Client: The target is a peptidase C51 domain-containing protein from Snodgrassella.

Target sequence: MYVGESHECVAVVKYFAKAPQTTIWKKGARVKGNNSIRPGTAIATFDSRGKYYGHAAIYINQTAAGINVYDQWNGMPLHYRPISFKGHGYVSNDGDQFYVIE

Starting minibinder: QFKLYEYSKKEAKRLAKKLKKKSKKGKGYVLENEIKHGDVRAFVFRRKNKKEVAALIHYDEKTDEAFVLARQKNISEKELKKLINEQ

Here is the predicted structure of the unmutated complex.
């Protein structure tokens, strides 16, 4: 099933983490290597200006290989997936690019 | 708003079992989604007759990793503990 008000990725973080509107999201702590981030924390990718751009997900944990999240998008209901560090393609596939939403 | 509960794996598995049983009997909860990815198991339960998620239960079959995210208005902490401690 999809969760939240739409089938898009941002809906999941608004639903589970009660994240505000994306325009007021601030780039927080980097996820990679940060062992203090609790499961259920909203995370996202940001552009060079520090504004939300790309993808949002619910953080679960991480390993040396990447970040494990719950997310969704159009065509893919809520699911668990790893996002590899040094991932290629879109920022949504590169675990290095994720930050806590503040 | 969802609250994080850092229950043990044994407790998370027991909660999932109890809520799955209630869902099969049509009693208050519906299993909306069961996620299996390698050794990761997750179960999403909602309240019956609503589109609101009550709990997401997560555990790993091989490690001690486990937790529950639950919305208090849909399943209280008191009810979670009761289900975990039932026979």
């Amino acid at each position: 099933m999809y969760v939240g008000e739409s089938h898009e990725c941002v809906a999941v973080v608004k639903y589970f983490a009660k994240a505000p509107q994306t325009t007021i999201w601030k780039k927080g702590a980097r996820v990679k290597g940060n062992n203090s981030i609790r499961p259920g924390t909203a995370i996202a990718t940001f552009d060079s200006r520090g504004k939300y751009y790309g993808h949002a997900a619910i953080y679960i944990n991480q390993t040396a290989a990447g970040i494990n999240v719950y997310d969704q998008w159009n065509g893919m209901p809520l699911h668990y997936r790893p996002i590899s560090f040094k991932g290629h393609g879109y920022v949504s596939n590169d675990g290095d690019q994720f930050y806590v939403i503040e | 708003q969802f609250k994080l509960y850092e229950y043990s794996k044994k407790e998370a598995k027991r909660l999932a079992k109890k809520l799955k049983k209630k869902s099969k009997k049509g009693k208050g909860y519906v299993l909306e989604n069961e996620i299996k990815h390698g050794d990761v198991r997750a179960f999403v339960f909602r309240r019956k007759n609503k589109k609101e998620v009550a709990a997401l239960i997560h555990y790993d079959e091989k490690t001690d990793e486990a937790f529950v995210l639950a919305r208090q208005k849909n399943i209280s902490e008191k009810e979670l503990k009761k289900l975990i401690n039932e026979q």

Consultant: All structures and binding effects here are computed, not measured.

Client: Which direction does binding move with Gln1 to Asn, Ile35 to Leu and Arg71 to Pro? The binder's Ile35 packs against target Tyr70, while Gln1 and Arg71 graze target Lys18 and Tyr15.

Consultant: Downward, by prediction, with no reliable pose. Proline removes a backbone hydrogen-bond donor and may distort its strand, though any of the three could be responsible.

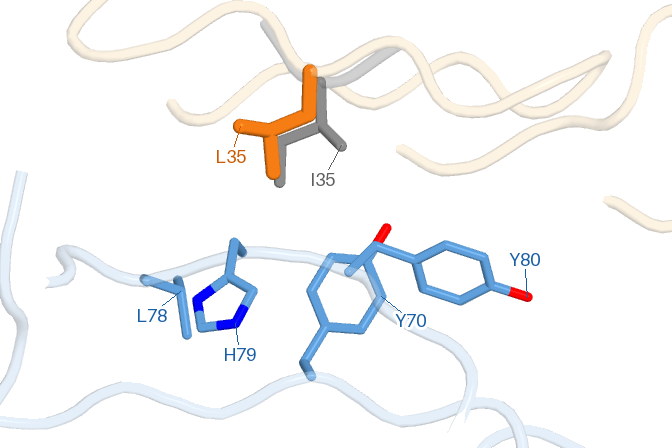
Ile35 to Leu near target Tyr70 and Tyr80, with the old side chain gray, the new one orange and target residues blue. The close-ups each come from a single predicted structure, whose polar contacts are dashed; a bond that most other predictions lack is treated as absent in the text.

Client: Weaker or stronger: Glu6 to Gln, Ile35 to Asn and Leu56 to Glu? Glu6 forms a salt bridge with target Arg38, Ile35 meets target Tyr70, and Leu56 contacts target Phe16 and Tyr70.

Consultant: Much weaker in the prediction, and the placement is uncertain. Losing a charge pair while putting carboxylate against aromatic rings is probably costly.

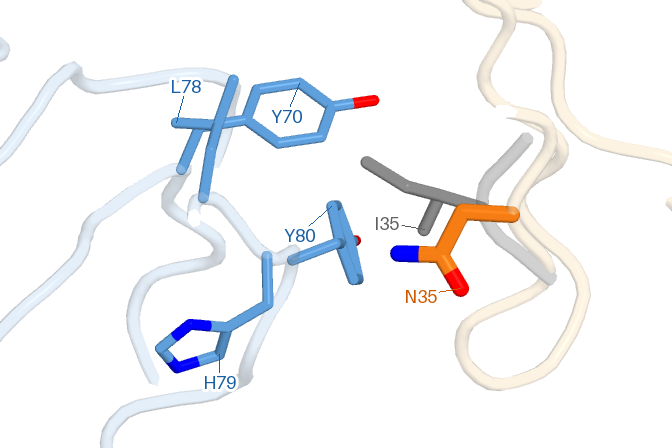
Ile35 to Asn, overlaid on the parent pose, near target Tyr70 and Tyr80.

Client: Verdict on Glu6 to Arg, Leu56 to Glu and Phe67 to Leu? Glu6 pairs with target Arg38, Leu56 sits against target Phe16 and Tyr70, and Phe67 covers target Pro39 and Ile60.

Consultant: Predicted to be detrimental, with no dependable pose. Arginine may repel target Arg38, and the other substitutions could weaken nonpolar packing.

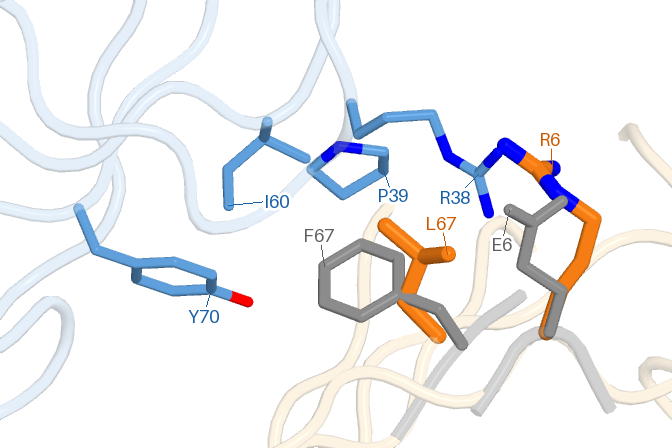
Phe67 to Leu and Glu6 to Arg, overlaid on the parent pose, near target Arg38, Pro39 and Ile60.

Client: Do Phe2 to Ser, Glu65 to Arg and Leu69 to Glu disrupt association? The originals respectively contact target Phe16, hydrogen-bond to target Asn61 and rest on target Gly40.

Consultant: Yes, predicted association is badly disrupted, and no convincing pose emerges. Replacing two hydrophobic contacts with polar groups is a plausible cause.

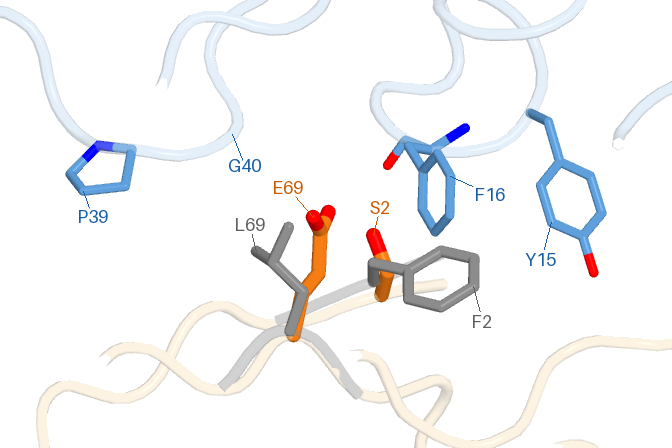
Leu69 to Glu and Phe2 to Ser, overlaid on the parent pose, near target Phe16 and Gly40.

Client: Would Ile35 to Glu and Val40 to Gly disrupt binding? Those residues lie against target Tyr70 and Tyr80, respectively.

Consultant: No, predicted binding looks undisturbed, and the parent sequence stays. The binder shifts: Glu35 meets target Tyr80, which Gly40 hardly reaches. Binder His58 loses its hydrogen bond to target Tyr70, but Glu32 gains one to the backbone of target Met1, perhaps compensating.

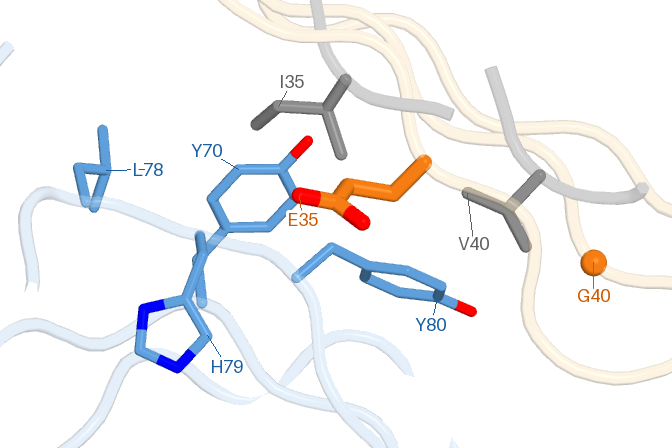
Ile35 to Glu and Val40 to Gly near target Tyr70 and Tyr80.

Client: Which way does binding move with Phe2 to Tyr, Val44 to Leu and Val53 to Met? Phe2 contacts target Phe16, and Val44 skims target Leu78. Val53 touches target Tyr15 and Phe16, its backbone hydrogen-bonding to Tyr15.

Consultant: Nowhere; the prediction stays about flat, so nothing carries forward. Tyr2 adds target Tyr15 and Leu44 packs against target Leu78, while Met53 keeps the hydrogen bond but loses target Phe16. These changes may cancel.

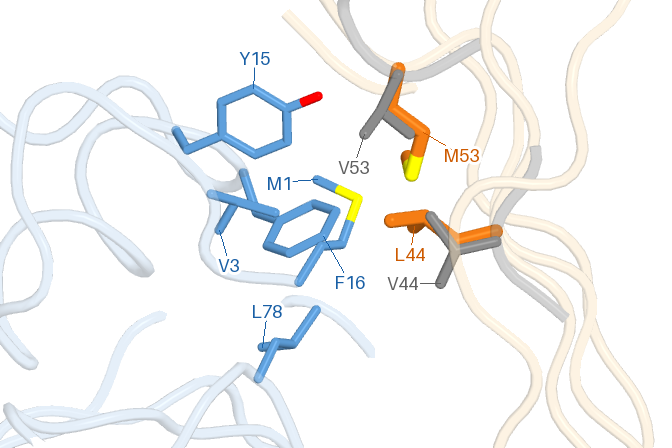
Val53 to Met and Val44 to Leu near target Tyr15, Phe16 and Leu78.

Client: Weaker or stronger: Ala42 to Val, His58 to Met and Arg71 to Met? Ala42 touches target Tyr70, His58 hydrogen-bonds to it and contacts target Tyr80, and Arg71 brushes target Tyr15.

Consultant: Weaker, as modelled, without a trustworthy pose. Methionine cannot reproduce histidine's hydrogen bond, and valine may crowd target Tyr70.

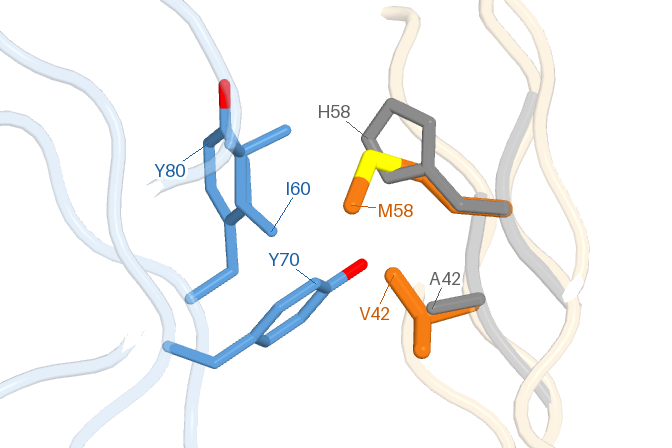
His58 to Met and Ala42 to Val, overlaid on the parent pose, near target Tyr70 and Tyr80.

Client: Verdict on Ala42 to Gly and Val53 to Pro? Ala42 meets target Tyr70, while Val53 has its backbone bond to target Tyr15 and contacts with that ring and Phe16.

Consultant: Predicted to be beneficial, so this becomes the parent sequence. Gly42 scarcely touches target Tyr70, and Pro53 keeps only its packing with target Tyr15. The binder shifts, bringing its His58 against target Ile60 and Tyr70. Glycine may make room while proline stiffens the loop, but their contributions cannot be separated.

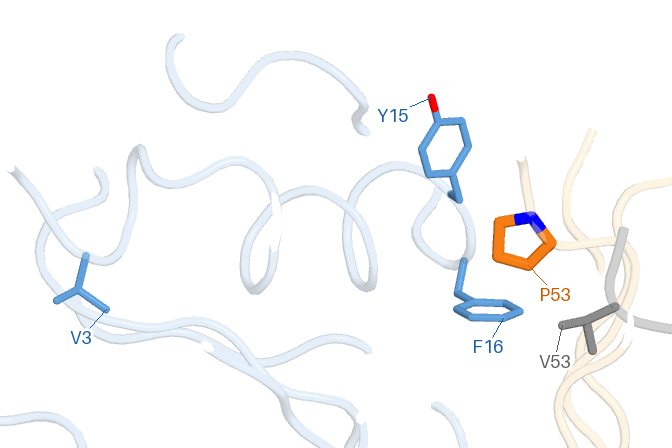
Val53 to Pro near target Val3, Tyr15 and Phe16.

Client: Do Arg41 to Phe, Leu56 to Arg and Leu69 to Lys disrupt association? Arg41's backbone hydrogen-bonds to target Tyr70, both leucines contact target Phe16, and Leu69 also reaches target Ile58.

Consultant: Yes, severely in the prediction, leaving the pose unresolved. This nonpolar patch probably tolerates positive charge as poorly as negative.

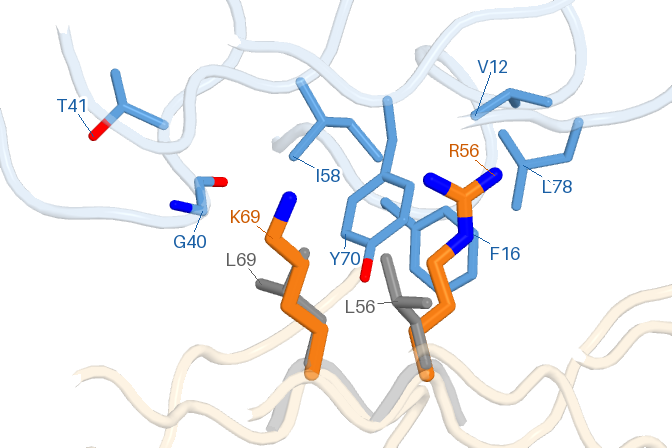
Leu56 to Arg and Leu69 to Lys, overlaid on the parent pose, near target Phe16, Ile58 and Tyr70.

Client: Would Asn33 to Ala and His37 to Asp disrupt binding? Asn33 grazes target Pro77 and Leu78, and His37 rests against target Tyr80.

Consultant: Yes, predicted binding is disrupted. Ala33 makes only glancing contacts, Asp37 nearly loses target Tyr80, and binder Leu69 leaves target Phe16 and Ile58. Aspartate is probably a poorer partner for tyrosine than histidine's ring.

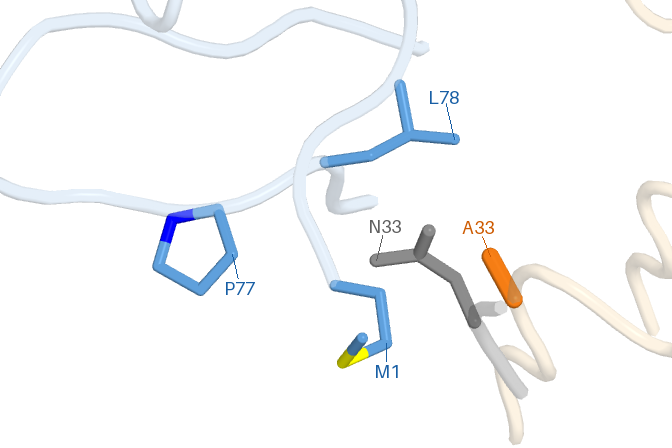
Asn33 to Ala near target Met1, Pro77 and Leu78.

Client: Which direction does binding move with Phe2 to Met, Glu32 to Ile and Asn33 to Ala? Phe2 contacts target Tyr15 and Phe16, Glu32 has no stable partner, and Asn33 skims target Pro77 and Leu78.

Consultant: Sharply upward in the prediction, and all three enter the parent sequence. Met2 keeps target Phe16, Ile32 packs against target Met1 and Val3, and Ala33 stays marginal. Binder Leu4 also gains target Arg38 and Pro39. Covering the target's nonpolar N-terminus plausibly helps, though no substitution is isolated.

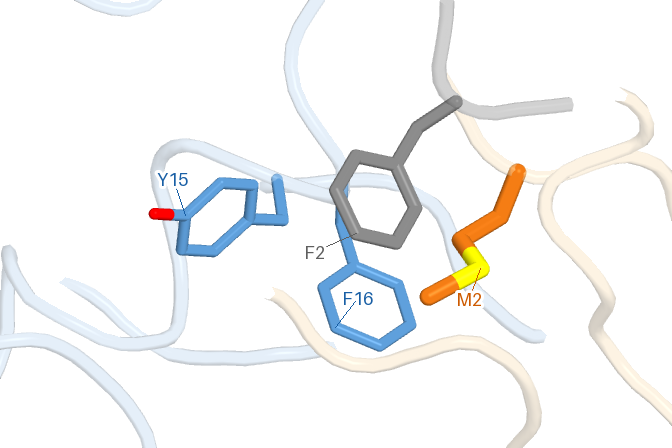
Phe2 to Met near target Tyr15 and Phe16.

Client: Weaker or stronger: Lys27 to Glu, His37 to Asp and Asn74 to Leu? Only His37 has steady contacts, packing against target Tyr80 and hydrogen-bonding to its backbone.

Consultant: Far weaker, as computed. Asp37 keeps the packing but loses the bond, a likely contributor since its side chain cannot donate one. The other two remain off the interface.

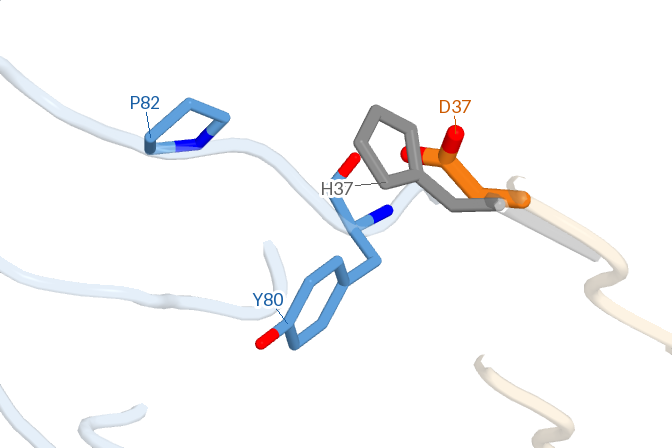
His37 to Asp near target Tyr80 and Pro82.

Client: Verdict on His37 to Asp with Arg46 to Lys? His37 holds target Tyr80, and Arg46 has no consistent contact.

Consultant: Strongly detrimental, by prediction. Asp37 hardly reaches target Tyr80, and binder Ile35 loses target His79. Lys46 is a conservative change without target contacts, which points toward the missing histidine.

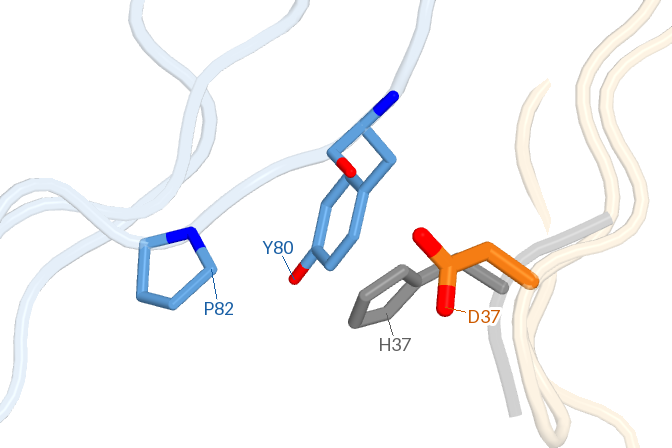
His37 to Asp beside target Tyr80 and Pro82.

Client: Do Ala12 to Val and Asn74 to Leu disrupt association? Neither original, in a helix and a loop respectively, steadily touches the target.

Consultant: Yes, predicted association falls sharply. Neither replacement touches it either, yet binder Ile32 and Val44 lose target Val3. The contacts do not explain why; the binder's fold may be strained.

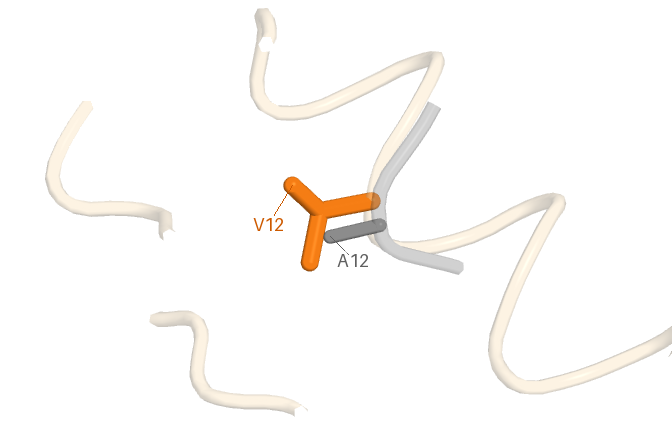
Ala12 to Val, with no target residue close enough to draw.

Client: Would His37 to Asp and Asp64 to Gly disrupt binding? His37 bonds to target Tyr80, while Asp64 has no lasting partner on the target.

Consultant: Yes, predicted binding is heavily disrupted. Gly64 makes no steady contact, and Asp37 touches target Tyr80 without the hydrogen bond. This repeated pattern implicates the aspartate, although it never appears alone.

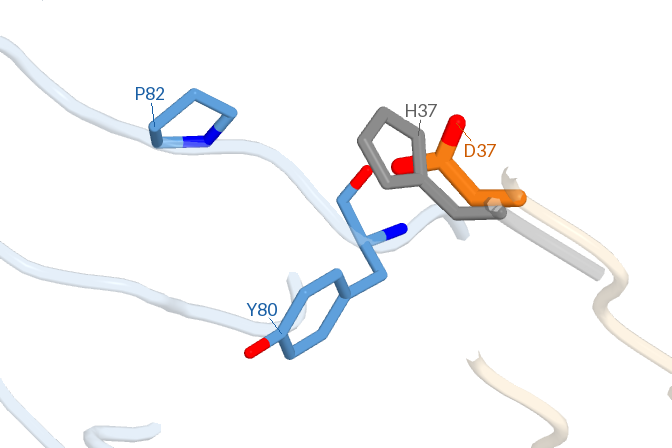
His37 to Asp next to target Tyr80 and Pro82.

Client: Which way does binding move with Leu56 to Met and Arg71 to Met? Leu56 contacts target Phe16 and Tyr70, and Arg71 grazes target Tyr15.

Consultant: Downward, as modelled. Met56 keeps both rings and Met71 reaches target Lys18, but binder Gln1 loses that lysine, and Ile32 and Val44 lose target Val3. Leucine's branched shape may fit better, or Arg71 may matter more than its contacts suggest.

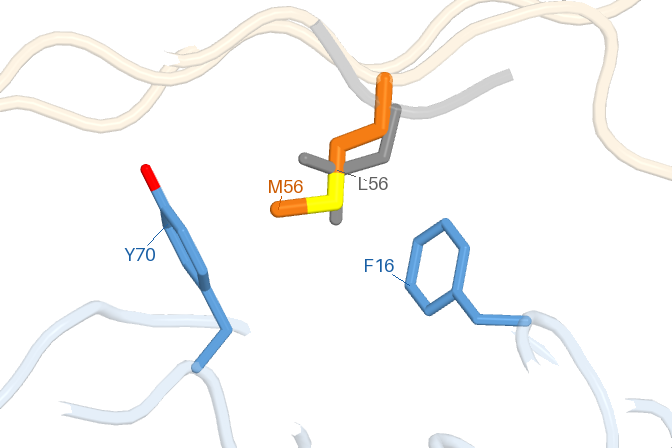
Leu56 to Met near target Phe16 and Tyr70.

Client: Weaker or stronger: Gln1 to Met, Met2 to Phe and Asp60 to Asn? Gln1 contacts target Lys18, Met2 contacts target Phe16, and Asp60 has no stable contact.

Consultant: Much weaker, by prediction. Binder Met1 loses target Lys18, Phe2 adds target Tyr15, and Asn60 stays off the interface. These small changes do not readily explain so large a drop.

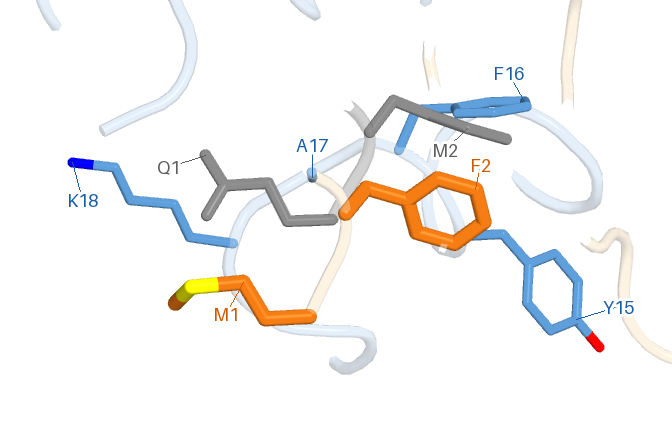
Gln1 to Met and Met2 to Phe near target Tyr15, Phe16 and Lys18.

Client: Verdict on Ile32 to Phe, Glu52 to Phe and Glu65 to Ala? Ile32 covers target Met1 and Val3, Glu52 touches target Tyr15, and Glu65 hydrogen-bonds to target Asn61.

Consultant: Predicted to be highly detrimental. Both phenylalanines keep their positions' partners, but Ala65 loses the bond, and binder Val44 and Pro53 leave target Val3. Extra bulk may displace neighboring packing.

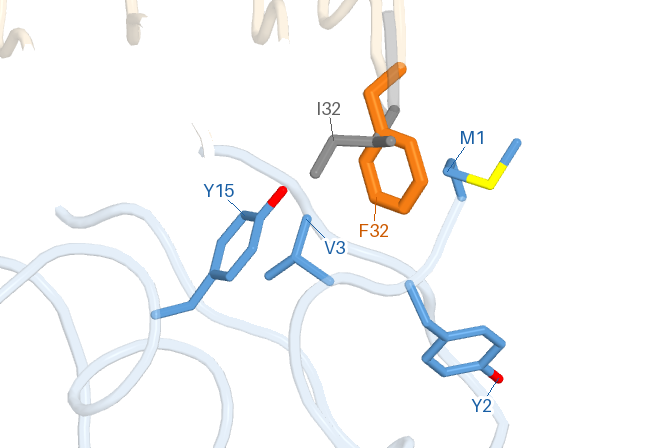
Ile32 to Phe near target Met1, Val3 and Tyr15.

Client: Which design comes out best, and what does this target want?

Consultant: The best carries Phe2 to Met, Glu32 to Ile, Asn33 to Ala, Ala42 to Gly and Val53 to Pro. Its modelled interface is confident, and its predicted binding far exceeds the starting design's.

Final sequence: QMKLYEYSKKEAKRLAKKLKKKSKKGKGYVLIAEIKHGDVRGFVFRRKNKKEPAALIHYDEKTDEAFVLARQKNISEKELKKLINEQ

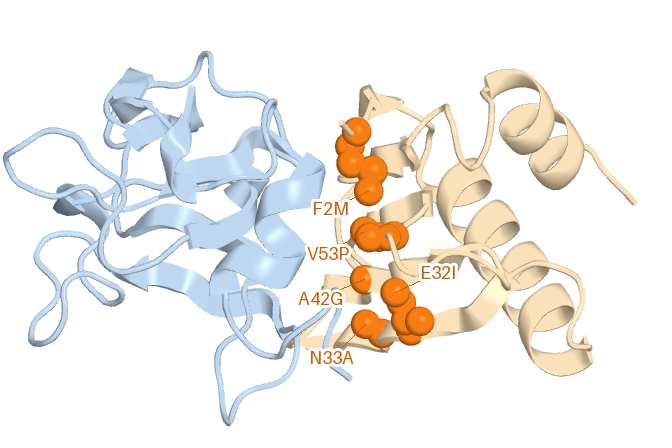
The whole final complex, with the target pale blue, the binder pale orange and side chains differing from the start as orange spheres.

Consultant: The predictions favor nonpolar binder side chains over the target's hydrophobic surface: Met2, Leu56 and Leu69 on target Phe16; Ile32, Val44 and Pro53 around target Val3; Ile35 on target Tyr70 and Tyr80; and Leu4 and Phe67 on target Pro39. They also favor a tiny residue at binder position 42 and keeping four polar links from binder to target: His37 to the Tyr80 backbone, His58 to Tyr70, Glu6 to Arg38 and Glu65 to Asn61.

They disfavor charge at binder positions 56 and 69, aspartate at 37, and assuming that residues off the interface are free to change. Every mutant combines substitutions, so these individual preferences remain inferences.